# Nanobody substitutions against a CheW-like domain-containing protein

The target was a CheW-like domain-containing protein from Pseudomonadota.

Target sequence: MTSLLAFRLDEWRCALPLMTVERSYRAVAITPLPGAPAKIMGIVNVHGVVHPVIDLRHCFGLPTRPLSPADHLIIGRTWRRSVALVVNSVEGVFDCAQADIAAAETILPDMEYVSGILRLKDGMVLIHDLDRFLSLDEETLLDQALET

Starting nanobody binder, numbered sequentially along the chain: QVQLQESGGGTVQPGGSLKLSCSAAPERTLSVVSMGWFRQAPGQEREFVAGIQMATGSAYYADSVKGRFTISRDNAMNAVYLQMNSVKAEDTAVYYCAALAARPVRGGREIDRYWGQGTQVTVSS

In silico complex, binder last:
């Protein structure tokens, strides 16, 4: 068994492993971060802690769009740092059997940020792996941008 | 806010057993969704150990502890227990209880993770 936090990105049903989730809340203004990798929308400051914001739409080659006040942020932990994701909504926590999760690369080529796919009776859930979003070079650019 | 109280840490021999306990005291507006344990050895990053969904009792484990550790819950007490069996030297760490709690808001839920102060587990011969 594993536990997941469900969220929406447009019509896509998505999830994160619950153990990586630190916080979620309604979106706030994002501060631009000059010099950051293109997939970084900027930063948010939450109780004195700065979180770089990953542009999921950029990562998946989707059309960009402005932040909406109805959007949500999910703060999650990677191997290196905490990061924020902008999502349309956070839908709740659910469990699934590990055996029901298919490896993403066998079903959806070019979905390098998705580690697994869960098939449900009414559709498919894309399970994201936060550790895959930033390359080592991108981590370095981000470190440099955060220091200035 | 969720207050977490941990107990049960100590010294154990390799191959031995130890049981950790944690109780949660959430504010009235919060529902505890999941509780579990993370651990941190000296010079290492904090890592997930085990968790349990409080509503269903579904348990999930890091690969490194599967088959050796068992997490259980007591909903009446808002408590979780980690039974550590067949312990190894690499299990030596500070073990932190963690709770993920939710508050309903318009358009969804706000979620926060809360941490205990930690309890030392030492596996030594």
């Amino acid at each position: 068994m594993t536990s997941l936090l469900a969220f929406r990105l447009d019509e896509w049903r998505c999830a994160l492993p619950l153990m990586t989730v630190e916080r979620s809340y309604r979106a706030v203004a994002i501060t631009p971060l000059p010099g950051a990798p293109a997939k970084i929308m900027g930063i948010v400051n939450v109780h004195g802690v700065v979180h770089p914001v990953i542009d999921l739409r950029h990562c998946f080659g989707l059309p960009t769009r402005p932040l909406s006040p109805a959007d949500h942020l999910i703060i999650g932990r990677t191997w290196r740092r905490s990061v924020a994701l902008v999502v349309n909504s956070v839908e709740g926590v659910f469990d699934c059997a590990q055996a029901d999760i298919a490896a993403a690369e066998t079903i959806l080529p070019d979905m390098e940020y998705v580690s697994g796919i869960l098939r449900l009776k009414d559709g498919m859930v894309l399970i994201h792996d936060l550790d895959r979003f930033l390359s080592l070079d991108e981590e370095t650019l981000l470190d440099q941008a955060l220091e200035t | 806010q969720v207050q977490l109280q941990e107990s049960g840490g100590g010294t154990v021999q390799p191959g031995g057993s130890l049981k950790l306990s944690c109780s949660a005291a959430p504010e009235r507006t919060l529902s505890v969704v999941s509780m579990g344990w993370f651990r941190q050895a000296p010079g290492q990053e904090r890592e997930f150990v085990a968790g349990i969904q409080m509503a269903t009792g579904s348990a999930y484990y890091a690969d490194s502890v599967k088959g050796r550790f068992t997490i259980s819950r007591d909903n009446a007490m808002n408590a979780v227990y980690l039974q550590m069996n067949s312990v190894k030297a690499e299990d030596t760490a500070v073990y932190y209880c963690a709770a993920l709690a939710a508050r309903p808001v318009r358009g969804g839920r706000e979620i926060d993770r809360y941490w205990g102060q930690g309890t030392q587990v030492t596996v030594s011969s």

All structures and binding effects reported here were computed by a prediction model, not measured in a laboratory.

## 1. Arg109→Ile

Per the model, binding moved upward after Arg109→Ile in the binder's CDR3. Arginine's backbone had hydrogen-bonded to target Ser24. Isoleucine instead paired its backbone with target Val90 and lay against Val90 and Gly92, suggesting that this stretch of strand suited a compact hydrophobic side chain. Binder Glu110 also gained a hydrogen bond to target His72. This design became the baseline.

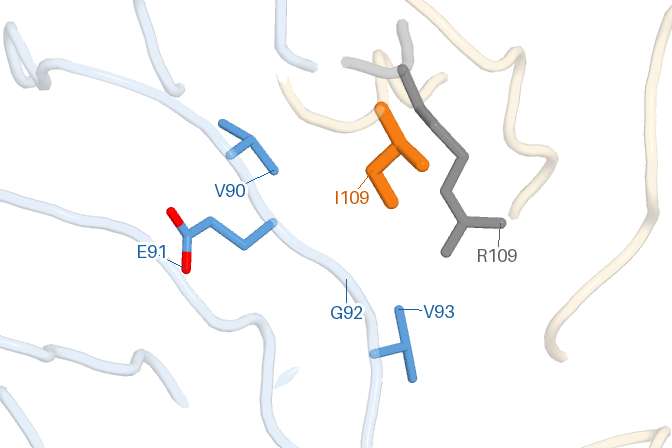
Arg109→Ile beside target Val90 through Val93, with the old side chain gray, the new one orange and target residues blue. Throughout, dashed lines are the polar contacts of just the one model drawn; the description keeps to bonds found in a majority of the models.

## 2. Arg113→Lys

Arg113→Lys in CDR3 appeared to hurt predicted binding. Arginine had hydrogen-bonded to the backbone of target Leu18 and Val21, whereas lysine reached only Val21. Charge alone was probably insufficient, since arginine's broad guanidinium group can bridge carbonyls more readily than lysine's amine. Arg113 was retained.

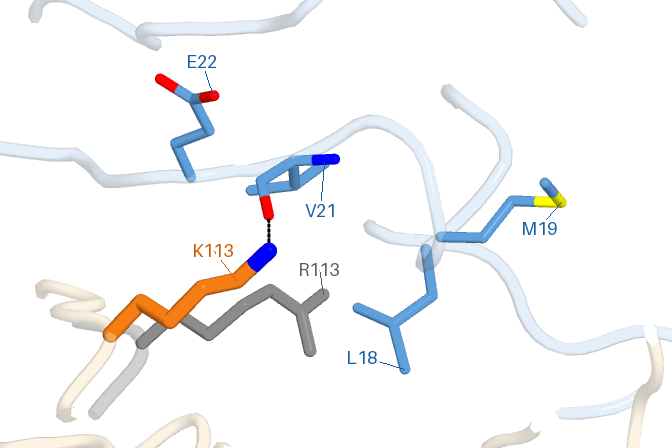
Arg113→Lys with target Leu18, Met19, Val21 and Glu22.

## 3. Ile111→Leu

The predicted effect of Ile111→Leu in CDR3, judged against the baseline, was a reduction in binding. Leucine preserved the backbone pairing with target Ser24 but lost side-chain contact with Val21 and Ser24. Binder Arg113 also lost its bond to target Leu18. Isoleucine's β-branched shape, which favors extended strands, may have fitted better.

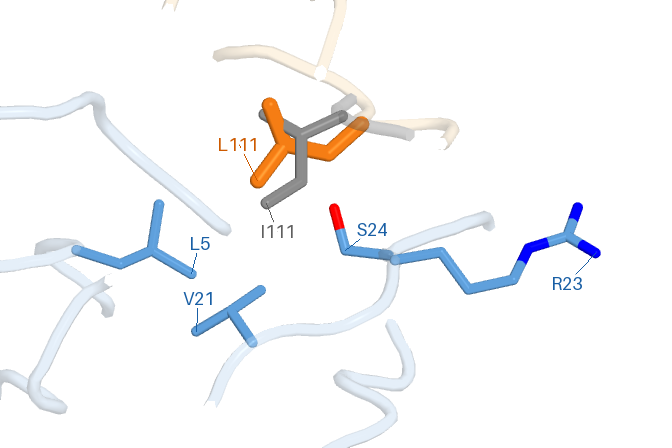
Ile111→Leu with target Leu5, Val21, Arg23 and Ser24.

## 4. Gly107→His + Glu110→Tyr

With Gly107→His + Glu110→Tyr in CDR3, binding was expected to decrease relative to the baseline. His107 made a backbone hydrogen bond to target His72. Tyr110 added contact with target Arg26 but lacked glutamate's hydrogen bond to His72. These contacts did not clearly explain the decline, and neither substitution was tested alone.

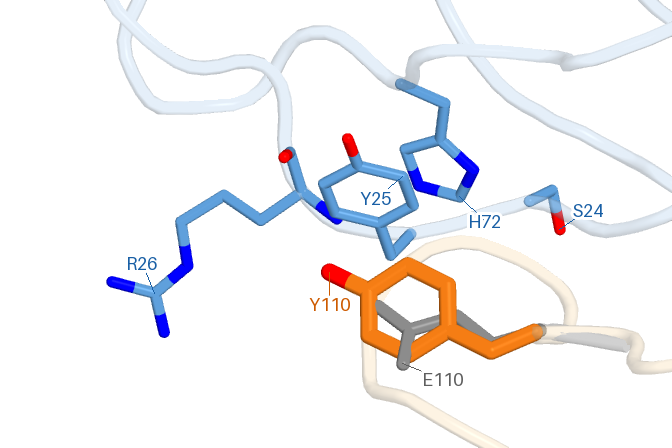
Glu110→Tyr with target Ser24, Tyr25, Arg26 and His72.

## 5. Glu110→Gln

After Glu110→Gln, modelled binding moved neither up nor down appreciably. Glutamine still rested against target Tyr25 but gave up the hydrogen bonds to His72 and the Arg26 backbone. Those bonds, and the negative charge, therefore seemed to contribute little. The baseline kept Glu110.

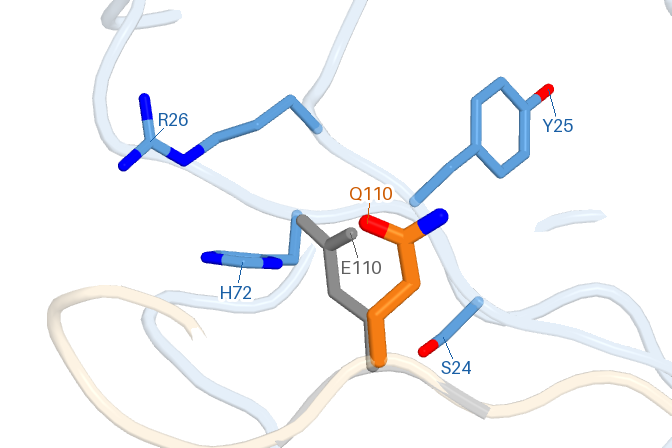
Glu110→Gln with target Ser24, Tyr25, Arg26 and His72.

## 6. Gly108→Tyr

Gly108→Tyr in CDR3 seemed to weaken binding in the model. Glycine had only grazed target Val90 and Glu91. Tyrosine reached target Arg26 and His72, but binder Ile109 lost its backbone pairing with target Val90 and its contact with Gly92. The loop may have needed glycine's flexibility to seat its neighbor.

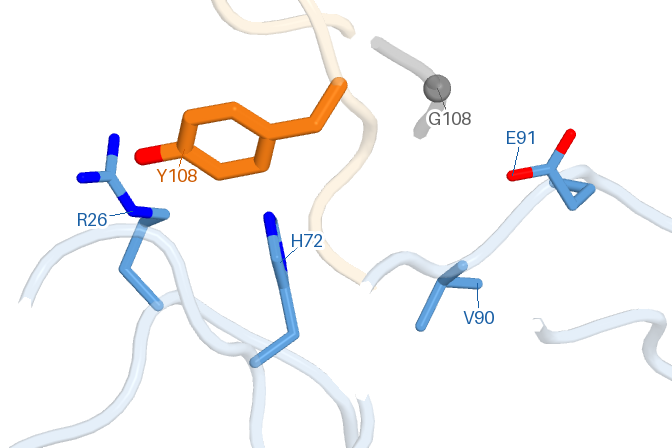
Gly108→Tyr with target Arg26, His72, Val90 and Glu91.

## 7. Tyr60→Ile

The computed effect of Tyr60→Ile in CDR2 was a reduction in binding. Tyrosine had lain against target Ser3, while isoleucine met Met19. Binder Gln53 switched from target Asp95 to Ser3, and the framework lost both the Phe48 contact with target Met19 and the Glu45 salt bridge to target Arg77. The aromatic ring probably helped hold the binder's orientation.

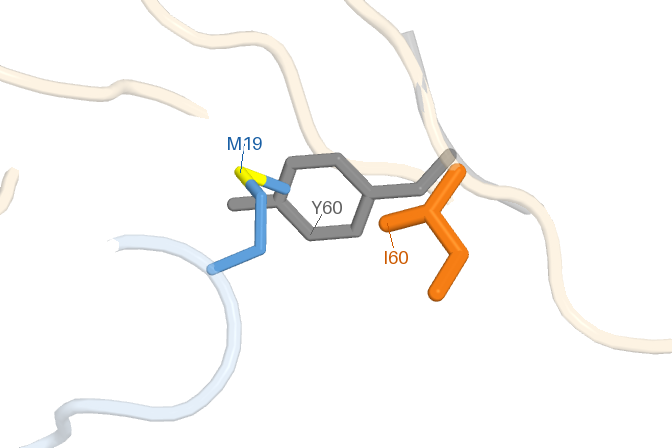
Tyr60→Ile near target Met19, with the old binder laid onto the new pose.

## 8. Ser34→Asn + Gln53→Asn

Once Ser34→Asn + Gln53→Asn was introduced, binding was expected to increase over the baseline. In CDR1, Asn34 settled against target Leu18, which serine had scarcely reached. In CDR2, Asn53 added a hydrogen bond to target Asp95, although binder Ser58 lost its own. Asparagine's short amide plausibly suited both gaps, but the contributions could not be separated. Both substitutions entered the baseline.

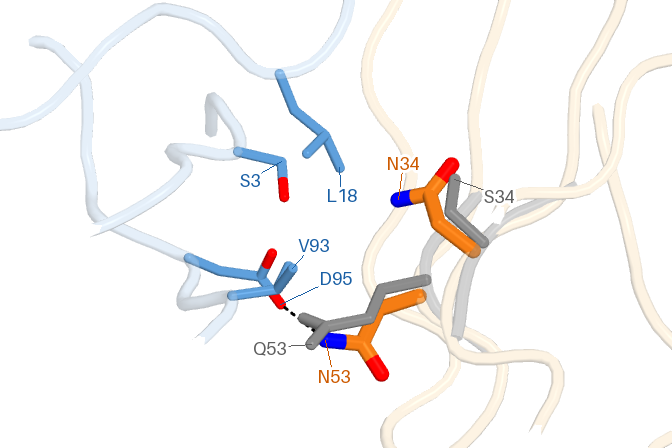
Ser34→Asn + Gln53→Asn with target Ser3, Leu18, Val93 and Asp95.

## 9. Tyr60→Thr + Arg113→Gln

Per the model, binding after Tyr60→Thr + Arg113→Gln fell far below the baseline. Threonine lost the ring's contacts with target Thr2 and Ser3. Glutamine stayed paired with the backbone of target Glu22 but no longer bonded to Leu18 or Val21. Either loss could have contributed, as both positions had resisted earlier substitution.

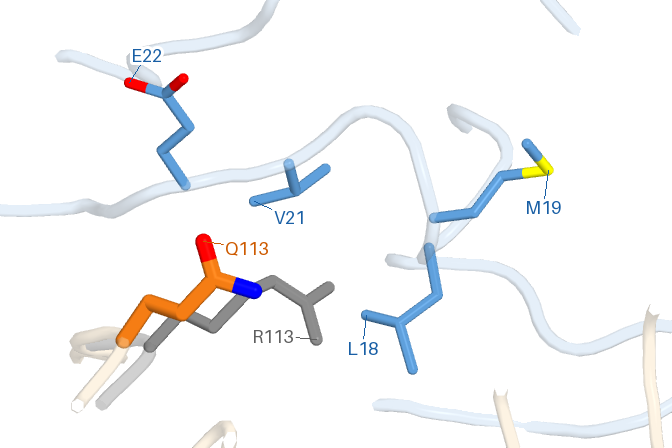
Arg113→Gln with target Leu18, Met19, Val21 and Glu22.

## 10. Asp112→Tyr

Asp112→Tyr in CDR3 appeared to hurt predicted binding severely. Aspartate had formed a salt bridge with target Arg23, whereas the bulky, neutral tyrosine made only glancing contact with Glu22, Arg23 and Ser24. Losing the charge pair was the likely cause.

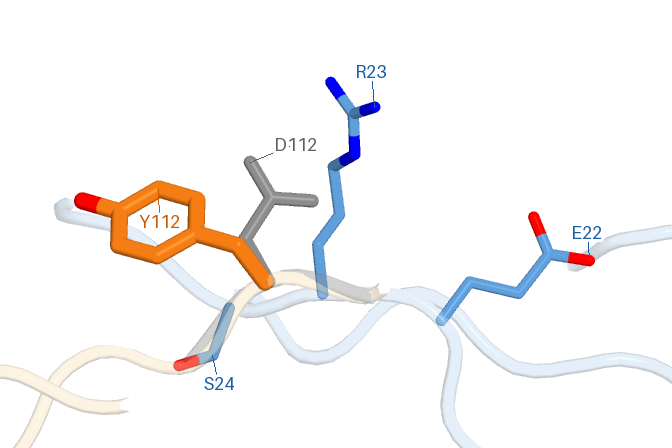
Asp112→Tyr with target Glu22, Arg23 and Ser24.

## 11. Ser58→Tyr + Tyr60→Pro

The predicted effect of Ser58→Tyr + Tyr60→Pro in CDR2 was a large reduction in binding. Tyr58 reached well beyond serine, hydrogen-bonding to the backbone of target Met1 and Thr2 and contacting Asp95. Pro60, however, largely withdrew from target Thr2 and Ser3. Losing Tyr60 or distorting its strand with proline may have outweighed the gains, though neither substitution was isolated.

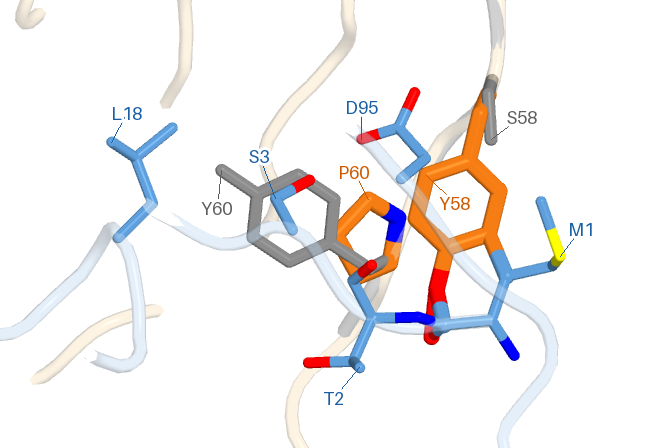
Ser58→Tyr + Tyr60→Pro with target Met1, Thr2, Ser3, Leu18 and Asp95.

## 12. Leu100→Trp

With Leu100→Trp in CDR3, binding was expected to rise above the baseline. Leucine had contacted only target Leu18. Tryptophan covered Leu18 and Met19 and hydrogen-bonded to the backbone of Leu18 and Val21. Its indole, a broad hydrophobic surface carrying a hydrogen-bond donor, apparently suited this patch.

Binder Arg113 gave up its bonds to that backbone and formed a salt bridge with target Glu22. Binder Asn34 and Ser58 gained hydrogen bonds to target Ser3 and Asp95, respectively, while binder Ile111 lost some packing. This design became the baseline.

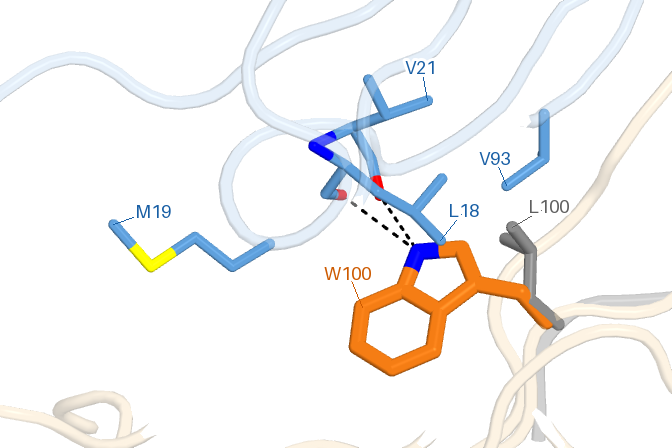
Leu100→Trp with target Leu18, Met19, Val21 and Val93.

## 13. Ile111→Lys

After Ile111→Lys, modelled binding moved sharply downward. Isoleucine had rested against target Leu5 while pairing its backbone with Ser24. The model could not reliably place the lysine variant, so its contacts were unknown. Burying a charge in these hydrophobic surroundings would plausibly have been costly.

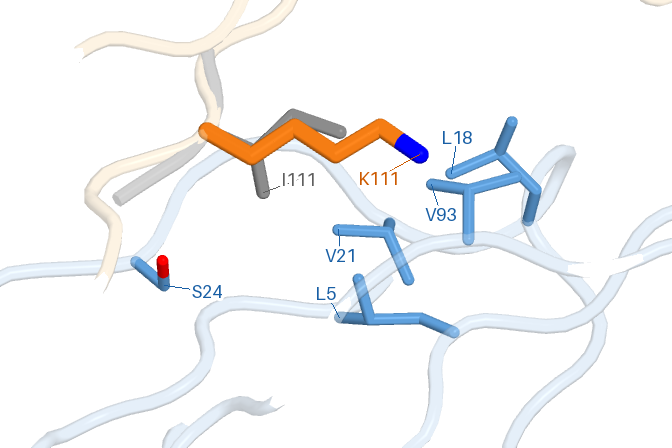
Ile111→Lys laid onto the earlier design's pose, with target Leu5, Leu18, Val21, Ser24 and Val93.

## 14. Ile109→Arg

The reversion Ile109→Arg seemed to weaken predicted binding. Arginine kept the backbone pairing with target Val90 but lost isoleucine's snug fit against Val90 and Gly92. This suggested that the advantage in design 1 had owed something to side-chain packing, beyond the backbone bond.

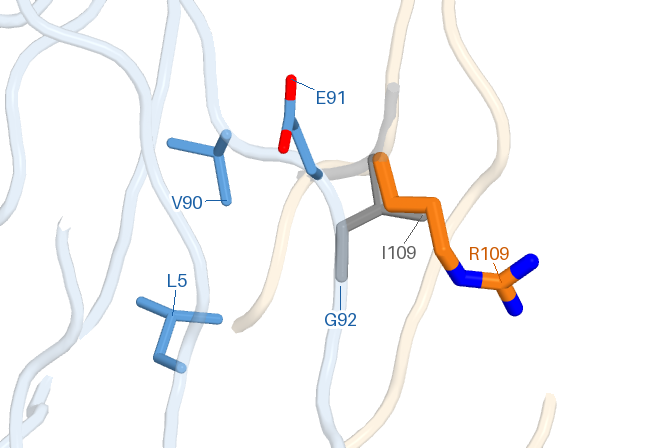
Ile109→Arg with target Leu5, Val90, Glu91 and Gly92.

## 15. Thr56→His + Arg113→Glu

The computed effect of Thr56→His + Arg113→Glu was a large reduction in binding. In the baseline, Thr56 of CDR2 had hydrogen-bonded to target Asp95, and Arg113 had paired with target Glu22. No dependable arrangement of the complex emerged. Charge repulsion from Glu22 was a possible cause, but this design could not distinguish the two substitutions.

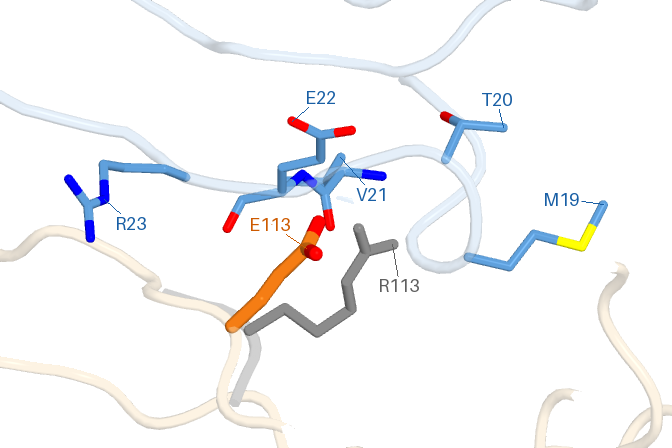
Arg113→Glu laid onto the earlier design's pose, with target Met19 through Arg23.

## 16. Val105→Thr + Arg113→Phe

Once Val105→Thr + Arg113→Phe was introduced in CDR3, binding was expected to decrease steeply. Val105 had merely brushed target His72, and threonine made no consistent contact. Phe113 kept the backbone pairing with target Glu22 but could not form the salt bridge, and binder Glu45 lost its bridge to target Arg77. Position 113 was the likelier cause, though this remained an inference.

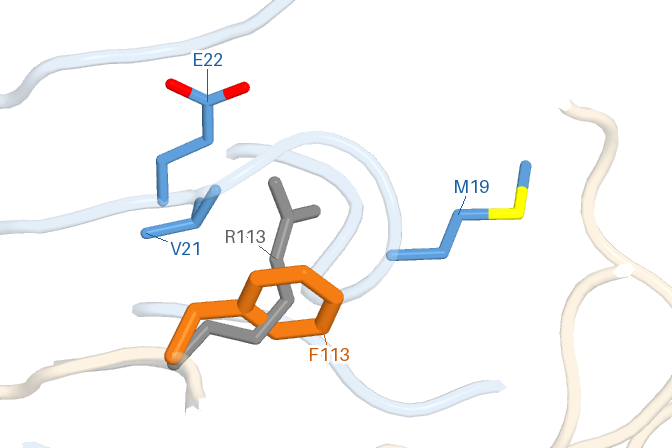
Arg113→Phe with target Met19, Val21 and Glu22.

## 17. Ser58→Pro + Ala59→Pro

Per the model, binding after Ser58→Pro + Ala59→Pro in CDR2 stayed about level with the baseline. Pro58 kept contact with target Met1 and exchanged serine's hydrogen bond to Asp95 for packing against it. Pro59, like alanine, only skimmed Met1. These positions seemed tolerant, but the prolines were not carried forward.

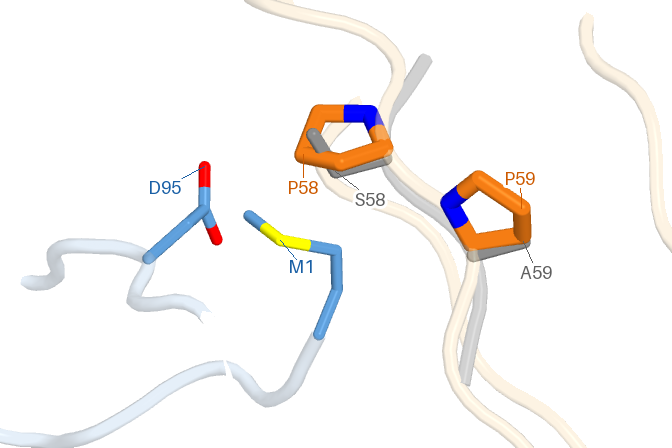
Ser58→Pro + Ala59→Pro with target Met1 and Asp95.

## 18. Arg113→Glu

Arg113→Glu alone appeared to hurt predicted binding severely. Glutamate kept the backbone pairing with target Glu22, but a like charge replaced the salt bridge. It bridged to target Arg77 instead, while binder Glu45 lost that partner. This substitution was thus enough for a large decline like that of design 15, even with Thr56 intact.

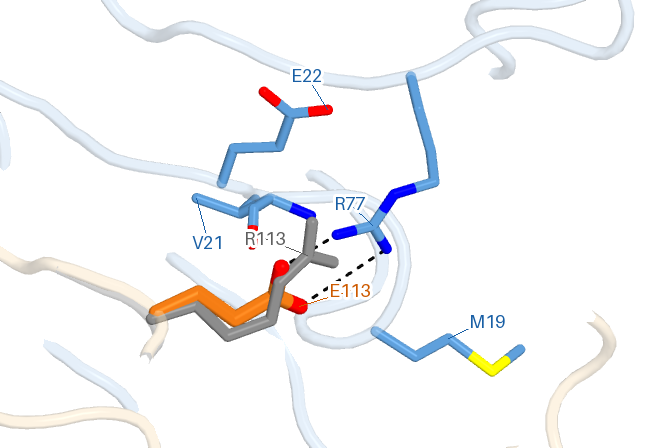
Arg113→Glu with target Met19, Val21, Glu22 and Arg77.

## Final design and target preferences

Design 12 was the best overall, combining Ser34→Asn + Gln53→Asn + Leu100→Trp + Arg109→Ile. It had a confidently modelled interface and was predicted to bind far better than the starting nanobody.

Final sequence: QVQLQESGGGTVQPGGSLKLSCSAAPERTLSVVNMGWFRQAPGQEREFVAGINMATGSAYYADSVKGRFTISRDNAMNAVYLQMNSVKAEDTAVYYCAAWAARPVRGGIEIDRYWGQGTQVTVSS

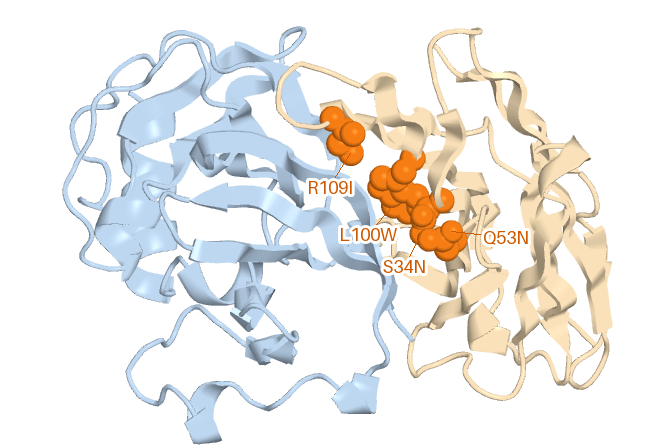
The final complex, with the target pale blue, the binder pale orange and side chains that differ from the start as orange spheres.

The predictions favored a CDR3 that paired its backbone with target Glu22, Ser24 and Val90 and presented well-matched side chains. These were β-branched hydrophobic residues at binder positions 109 and 111, an acidic Asp112 facing target Arg23, and Arg113 facing target Glu22. Binder Trp100 supplied both packing and hydrogen bonding around target Leu18, Met19 and Val21.

Outside CDR3, the predictions favored aromatic Tyr60 against target Thr2 and Ser3 and, as a pair, the short amides Asn34 and Asn53 near target Leu18 and Asp95. Binder Thr56 and framework Glu45 and Phe48 also made contacts, but their individual value was not established. Positions 58, 59 and 110 allowed some variation.

The predictions disfavored positive charge at binder positions 109 and 111, bulk in place of Gly108, loss of the Asp112 charge, and every design that replaced Tyr60 or Arg113. New contacts tended not to help when they came at the expense of these anchors.